# Side-chain changes in a minibinder against a MarR family regulator

The target is a MarR family winged helix-turn-helix transcriptional regulator from an unclassified Streptomyces. Its site is mostly helical, with a hydrophobic patch bordered by arginines.

Target sequence: MPAEDAQVLSASSDERQWRTIAALHTRLESELAGALRRSGLSSREYTLLLTLEHRHGESVPDMQHLAAAVGLGPSAVTRLVSRLEGRNLVMRTLGSTDRRRICPVLTPTGRVLMEWLRPLASAALEAGLDGAGRRPALARLVLAVRHAGAPPGAAAG

Starting minibinder, 86 residues: SDADLTPDERREKEEAIARAELFMLEGELLDEGEKLGVPEERLDAIRARVQEIRKDPKKVLAVGKAYAELTAKGPPTFRELAALIA

A model of the two together, with the target as the first chain:
């Protein structure tokens, strides 16, 4: 590829990629936040609870791994965990192997709440993906997202 | 199933459900209050009252049951929700 063409494609491609990802994220987050509004959970709080669901033993993340998994800094994750703990949705435990590690887990209340909210959240995210998929600028990204979330082998095509 | 639960496990599950109901009640009450333009100081009083209820297991169970019964009848109003925490 000529150097001039490579420069143009790279700059334009990077800007389009960022704008496309940002547009999809904004649409999905808006749908999720709407579905969660009456619960009082933010989309970030829901994502944190979802990350903790079905975690046991060695797979229970400590605060640092949780921060990485949800894409937040350590102080932000600490504040989210504290808010959820104050509402009895999460509790801090100590690591089974290394008791210096603090490992947040869902309380029984948090598990009940997730049972109630997950269908609503899933429906909202599906509606967001459907709406985004009808937009030409987002359609290919939506296909890629659906493929990445499909069970292994289901998207052979 | 509920049939396989010990009495202690049944009690724990009932409390967890009531606490989740209280969480939903608080969220709905604050959301409706914001839509109606309720003053922030009133919303703060609601938050404080719910925290008082959280500290009292008997109150949690009573309020949770009342919320479940209220919502089974249809979408509650702000006044109906607020009455549950009075």
């Amino acid at each position: 590829m000529p150097a001039e063409d490579a420069q143009v494609l790279s700059a334009s491609s990077d800007e389009r990629q960022w704008r496309t990802i940002a547009a999809l994220h904004t649409r999905l987050e808006s749908e999720l936040a709407g579905a969660l509004r009456r619960s009082g959970l933010s989309s970030r709080e829901y994502t944190l609870l979802l990350t903790l669901e079905h975690r046991h033993g060695e797979s229970v993340p400590d605060m640092q791994h949780l921060a990485a998994a949800v894409g937040l800094g350590p102080s932000a994750v600490t504040r989210l965990v504290s808010r959820l703990e104050g509402r009895n949705l999460v509790m801090r435990t100590l690591g089974s192997t290394d008791r210096r590690r603090i490992c947040p887990v869902l309380t029984p209340t948090g598990r009940v709440l997730m049972e109630w909210l997950r269908p609503l959240a899933s429906a909202a995210l599906e509606a967001g993906l459907d709406g985004a998929g009808r937009r030409p600028a987002l359609a290919r990204l939506v296909l890629a997202v659906r493929h990445a979330g499909a069970p292994p082998g289901a998207a052979a095509g | 199933s509920d049939a396989d639960l010990t009495p202690d496990e049944r009690r724990e599950k009932e409390e967890a459900i009531a606490r989740a109901e209280l969480f939903m009640l608080e969220g709905e009450l604050l959301d409706e209050g914001e839509k109606l333009g309720v003053p922030e100081e009133r919303l703060d009083a609601i938050r404080a009252r719910v925290q008082e209820i959280r500290k009292d297991p008997k109150k949690v169970l009573a309020v949770g049951k009342a919320y479940a019964e209220l919502t089974a009848k249809g979408p509650p109003t702000f006044r109906e929700l607020a009455a549950l925490i009075a």

The patch includes target Pro108, Val112, Leu113 and Trp116, with target Arg37, Arg38 and Arg87 nearby. Every change is made to the binder, in its first helix unless noted, and each variant builds on the best design so far. All structures and outcomes are computed predictions, so real binding may differ.

## 1. Met24→Ser

Met24 rests against target Ser39, Leu113 and Trp116. Is Met24→Ser bad news for binding?

Result: Yes, predicted binding suffers greatly, and no reliable pose emerges. Serine is probably too short and polar to cover the leucine and tryptophan.

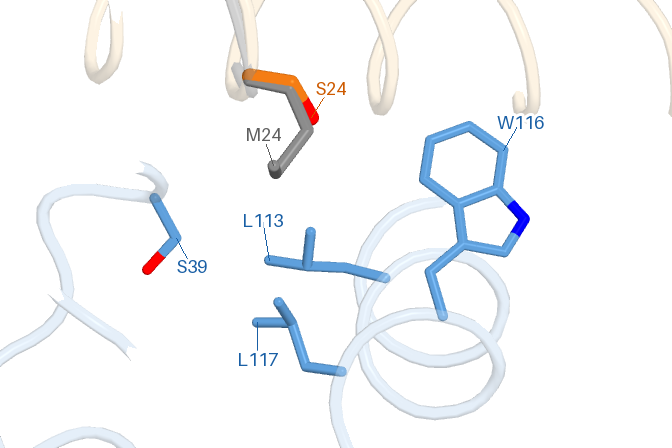
Met24→Ser laid onto the earlier pose, with the old side chain gray, the new one orange, and target Ser39, Leu113 and Trp116 blue. Here and below, any dashes link polar atoms that lie close in one sampled model; some don't hold up in repeat predictions, and the text doesn't count them.

## 2. Met24→Tyr + Gln51→Ser

Met24 lies on the hydrophobic patch, while Gln51, in the second helix, grazes target Gly86. Is this pair positive, negative or null for affinity?

Result: Strongly negative, by prediction, with the binder's placement uncertain. A rigid ring may not fit where flexible methionine does, though the serine could also contribute.

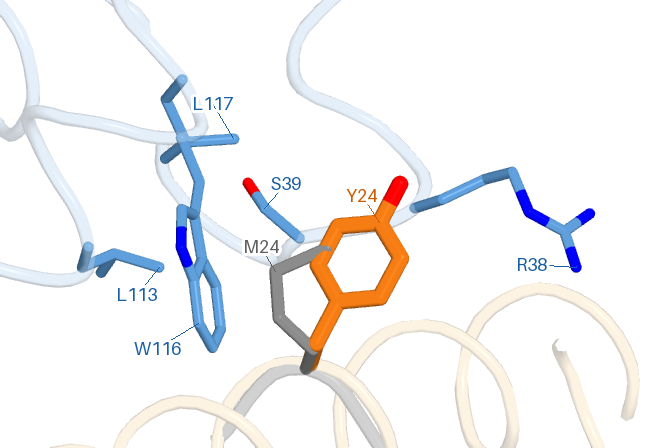
Met24→Tyr laid onto the earlier pose, near target Ser39, Leu113 and Trp116.

## 3. Ala20→Lys + Gln51→Asn

Ala20 sits against target Val112 and Trp116, and Gln51 brushes target Gly86. Does this variant improve on the best design so far?

Result: No, predicted binding declines sharply, without a dependable pose. Lysine plausibly forces bulk and charge into a tight hydrophobic space, but its effect is not isolated.

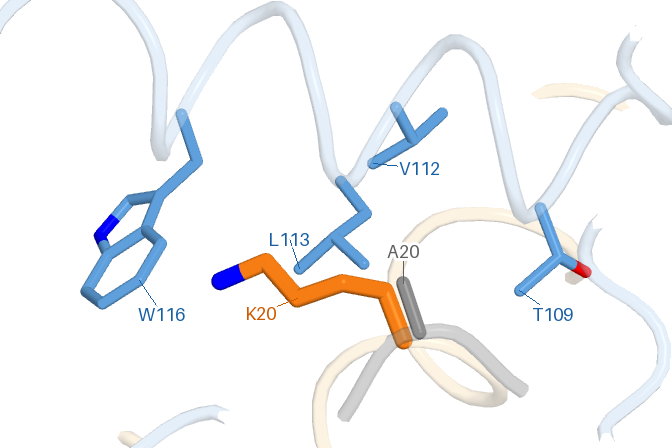
Ala20→Lys beside target Val112, Leu113 and Trp116.

## 4. Ala16→Met + Glu32→Val

Ala16 contacts target Pro108, and Glu32 forms a salt bridge with target Arg38. Do these changes hurt binding?

Result: Yes, modelled binding suffers badly, and the complex is poorly defined. Crowding at the proline, loss of the charge pair, or both could be responsible.

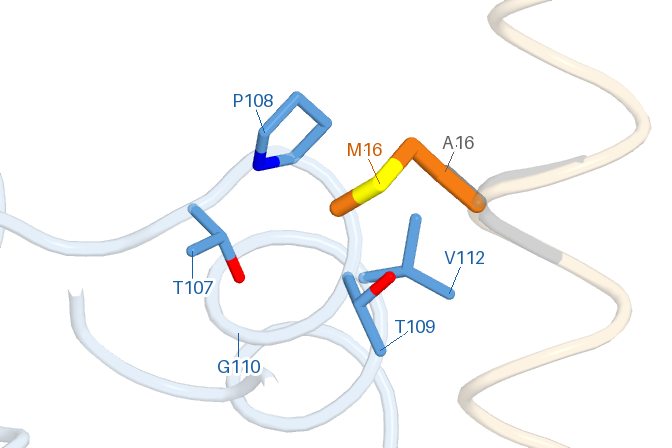
Ala16→Met laid onto the earlier pose, near target Pro108, Thr109 and Val112.

## 5. Glu12→Arg

Glu12 only skims target Pro108. Would you rate Glu12→Arg positive, negative or null for affinity?

Result: Positive, by prediction, and the change is carried forward. Arg12 makes no lasting contact with the target, so the contacts do not explain the gain.

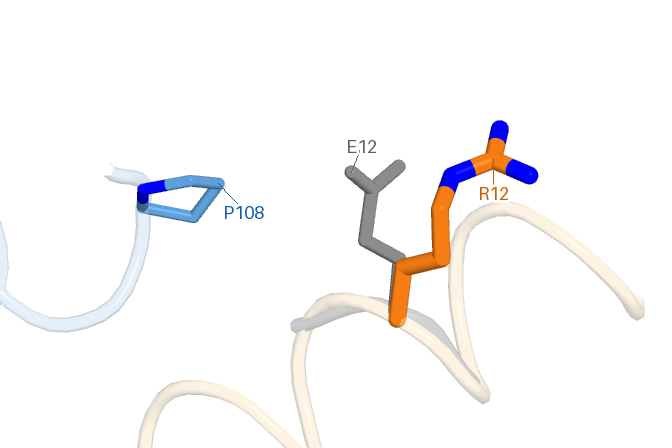
Glu12→Arg with target Pro108.

## 6. Ala16→Leu

Ala16 sets its methyl group against target Pro108. Compared with the best design so far, does the leucine version bind better?

Result: No, computed binding falls steeply, and the binder has no clear placement. This single change suggests there is little room beside the proline, which would also fit the methionine variant.

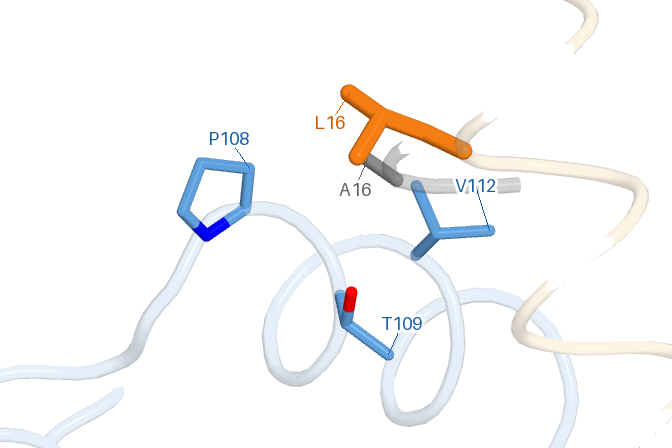
Ala16→Leu beside target Pro108, Thr109 and Val112.

## 7. Ile17→Leu + Glu21→Trp + Gly27→Tyr

Ile17 contacts target Val112 and Trp116, Glu21 leans on that same tryptophan, and Gly27 lightly touches target Arg38, Ser39 and Gly40. Is this trio bad news?

Result: Yes, predicted binding is much weaker, with no trustworthy pose. The two added aromatic side chains may keep the helix from seating, although no single change can be blamed.

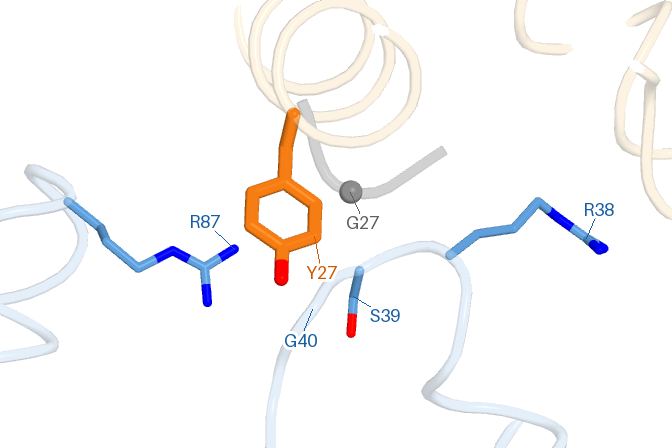
Gly27→Tyr with target Arg38, Ser39, Gly40 and Arg87.

## 8. Ala16→Glu + Ala20→Gln + Asp31→Glu

Ala16 meets target Pro108, Ala20 meets target Val112 and Trp116, and Asp31 forms a salt bridge with target Arg37. Is the combined effect positive, negative or null?

Result: Strongly negative for expected affinity, and the pose is unresolved. Glu31 preserves the charge, so suspicion falls more on the larger, polar replacements for the alanines.

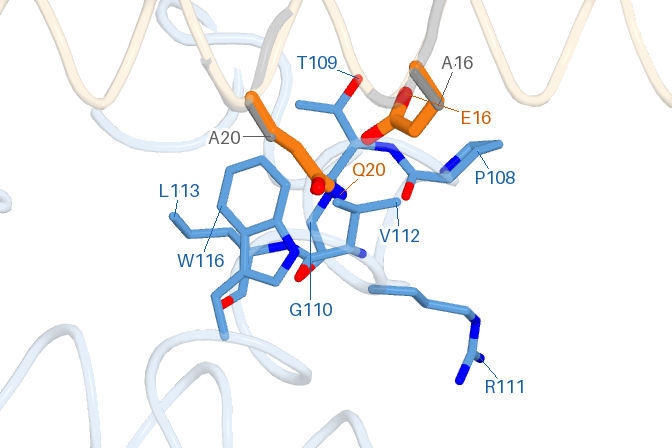
Ala20→Gln + Ala16→Glu laid onto the earlier pose, near target Pro108, Val112 and Trp116.

## 9. Glu28→Val

Glu28 lies against target Arg38, making both a salt bridge and a backbone-to-backbone hydrogen bond. Does valine improve on the best design so far?

Result: No, predicted binding declines greatly, leaving no convincing arrangement. Valine removes the charge, and its beta-branched shape suits helices poorly; both may matter.

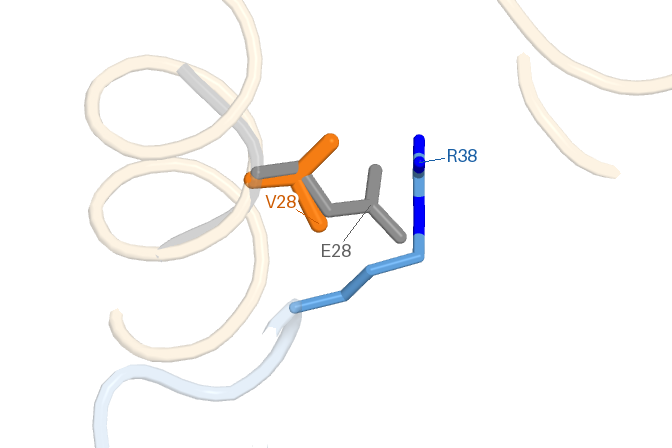
Glu28→Val laid onto the earlier pose, beside target Arg38.

## 10. Ala20→Pro

Ala20 nestles against target Val112 and Trp116. Does Ala20→Pro spell trouble for binding?

Result: Yes, modelled binding suffers severely, and no reliable pose is found. Proline lacks the backbone hydrogen a helix needs, so it probably distorts the binding face.

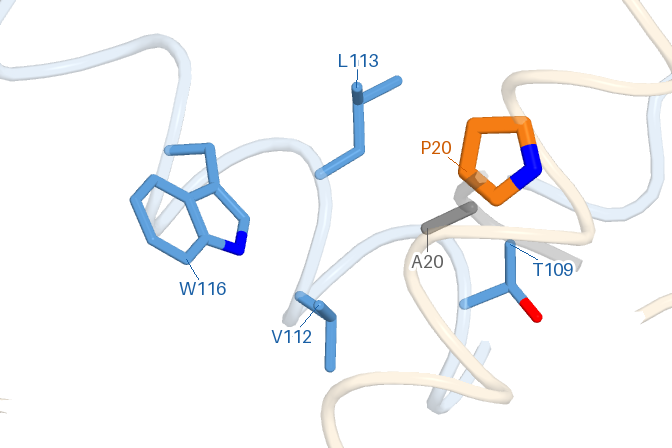
Ala20→Pro with target Val112, Leu113 and Trp116.

## 11. Phe23→Tyr

Phe23 contacts target Ser39, Leu41, Arg87, Leu89 and Leu113. Is adding a hydroxyl positive, negative or null for affinity?

Result: Negative, by prediction. Tyr23 gains hydrogen bonds to target Arg87 and the backbone of target Ser39, but loses contact with target Leu41. The new bonds may not repay the cost of burying a polar group.

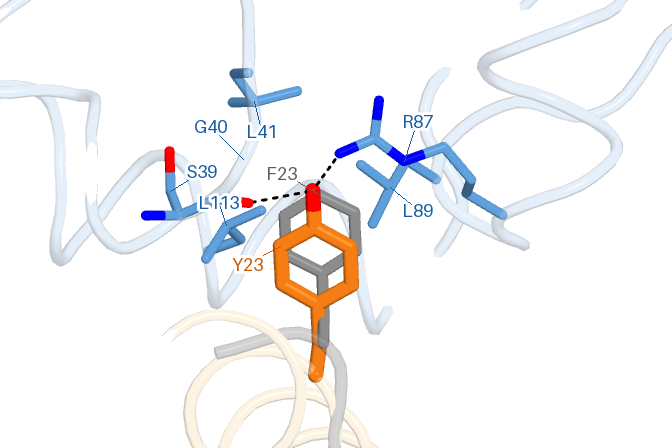
Phe23→Tyr among target Ser39, Leu41, Arg87, Leu89 and Leu113.

## 12. Glu21→Arg + Arg54→Gln

Glu21 rests on target Trp116, while Arg54, in the second helix, just reaches target Arg87. Does this pair improve on the best design so far?

Result: Yes, predicted binding improves, and both changes are carried forward. Arg21 still contacts the tryptophan, while Gln54 has no persistent partner on the target. Arginine may suit the aromatic ring better, or removing a positive charge near target Arg87 may help; this variant cannot separate the two.

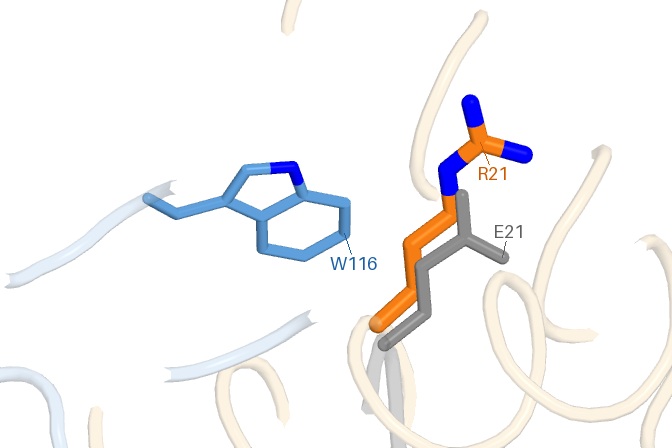
Glu21→Arg beside target Trp116.

## 13. Glu28→Leu + Glu32→Asp

In the best design so far, Glu28 lies against target Arg38 with a backbone hydrogen bond, and Glu32 only grazes it. Neither now forms a salt bridge. Is replacing them bad news?

Result: Yes, expected binding suffers. Leu28 keeps the packing and backbone bond, while Asp32 makes no stable contact. Having less negative charge within reach of the arginine may explain the loss.

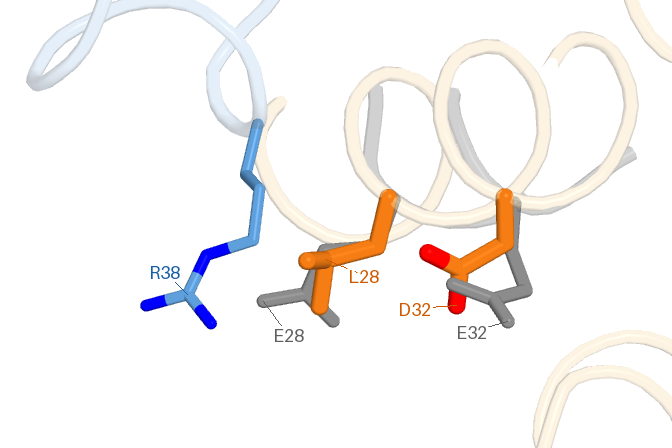
Glu28→Leu + Glu32→Asp with target Arg38.

## 14. Ile17→Asp

Ile17 presses against target Val112 and Trp116. Would you rate Ile17→Asp positive, negative or null?

Result: Strongly negative for computed affinity. Asp17 scarcely reaches either residue, and a short, charged side chain is probably poor cover for this hydrophobic surface.

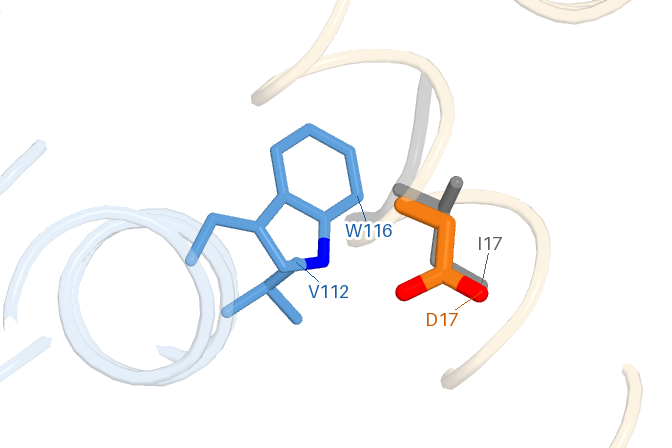
Ile17→Asp beside target Val112 and Trp116.

## 15. Ala20→Ser + Glu28→Tyr

Ala20 touches target Val112 and Trp116, and Glu28 holds target Arg38 through packing and a backbone bond. Does this version bind better than the best design so far?

Result: No, predicted binding drops sharply, and the pose becomes uncertain. Serine adds polarity at the patch, and tyrosine trades charge for bulk; either could be the cause.

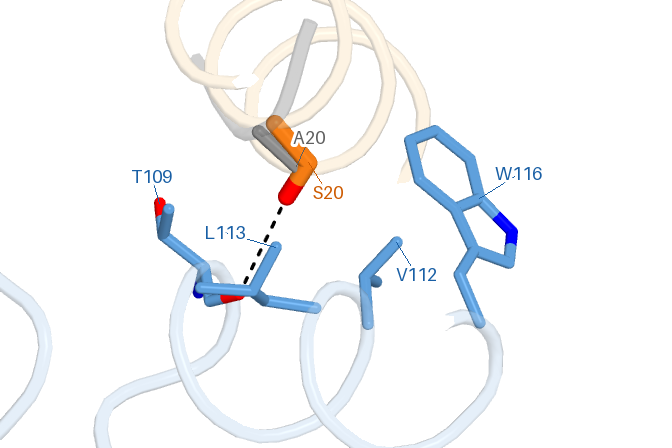
Ala20→Ser with target Val112, Leu113 and Trp116.

## 16. Glu14→Arg + Phe23→Val + Gln54→Arg

Glu14 and Gln54 have no consistent target contacts, while Phe23 sits among target Ser39, Leu41, Arg87, Leu89 and Leu113. Are these changes bad news for binding?

Result: No, predicted binding rises, and all three are kept. Val23 touches the site only lightly, the restored Arg54 rests against target Arg87, and binder Met24 gains contact with target Arg38. A smaller residue at 23 may let the binder settle differently, but no change earns the credit alone. Arg14 has no steady partner on the target.

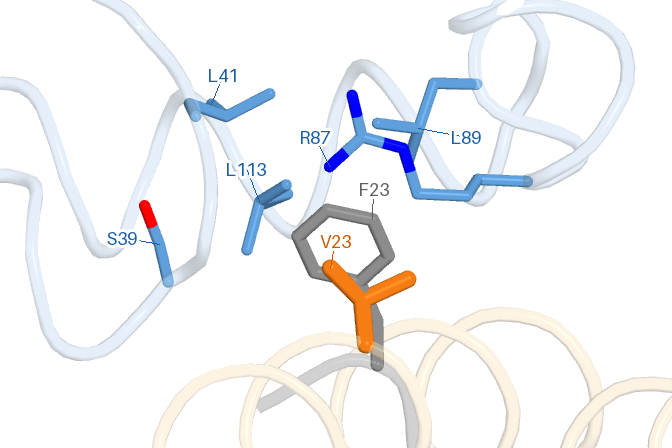
Phe23→Val with target Ser39, Leu41, Arg87, Leu89 and Leu113.

## What this target wants from a binder

Variant 16 is the best overall, with a confidently modelled interface and far better predicted binding than the start. Its net changes are Glu12→Arg + Glu14→Arg + Glu21→Arg + Phe23→Val.

Final sequence: SDADLTPDERRRKREAIARARLVMLEGELLDEGEKLGVPEERLDAIRARVQEIRKDPKKVLAVGKAYAELTAKGPPTFRELAALIA

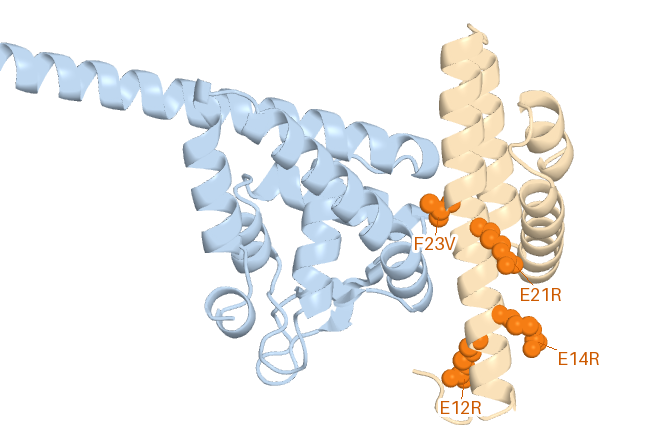
The final complex, with the target pale blue, the binder pale orange, and side chains that differ from the start as orange spheres.

The predictions favor a helix that fits closely over the hydrophobic patch. Binder Ala16 and Ala20 provide small side chains against target Pro108, Val112 and Trp116, while binder Ile17 and Met24 provide larger hydrophobic ones around the tryptophan. At binder position 23, valine serves in the final combination, whereas tyrosine fares worse than phenylalanine.

Around this core, the predictions favor keeping binder Glu28, which again forms a salt bridge with target Arg38. Binder Arg19, Arg21, Asp31 and Arg54 rest on target Thr109, Trp116, Arg37 and Arg87, respectively, and binder Gln51 hydrogen-bonds to the backbone of target Gly86. Every improvement includes a glutamate-to-arginine change in the first helix, though only Glu12→Arg is tested alone.

The predictions argue against bulk at binder position 16, proline at 20, short polar residues at 17 or 24, and loss of the acid at 28. Larger or polar residues at 20 also look unfavorable, though that evidence comes only from combined changes.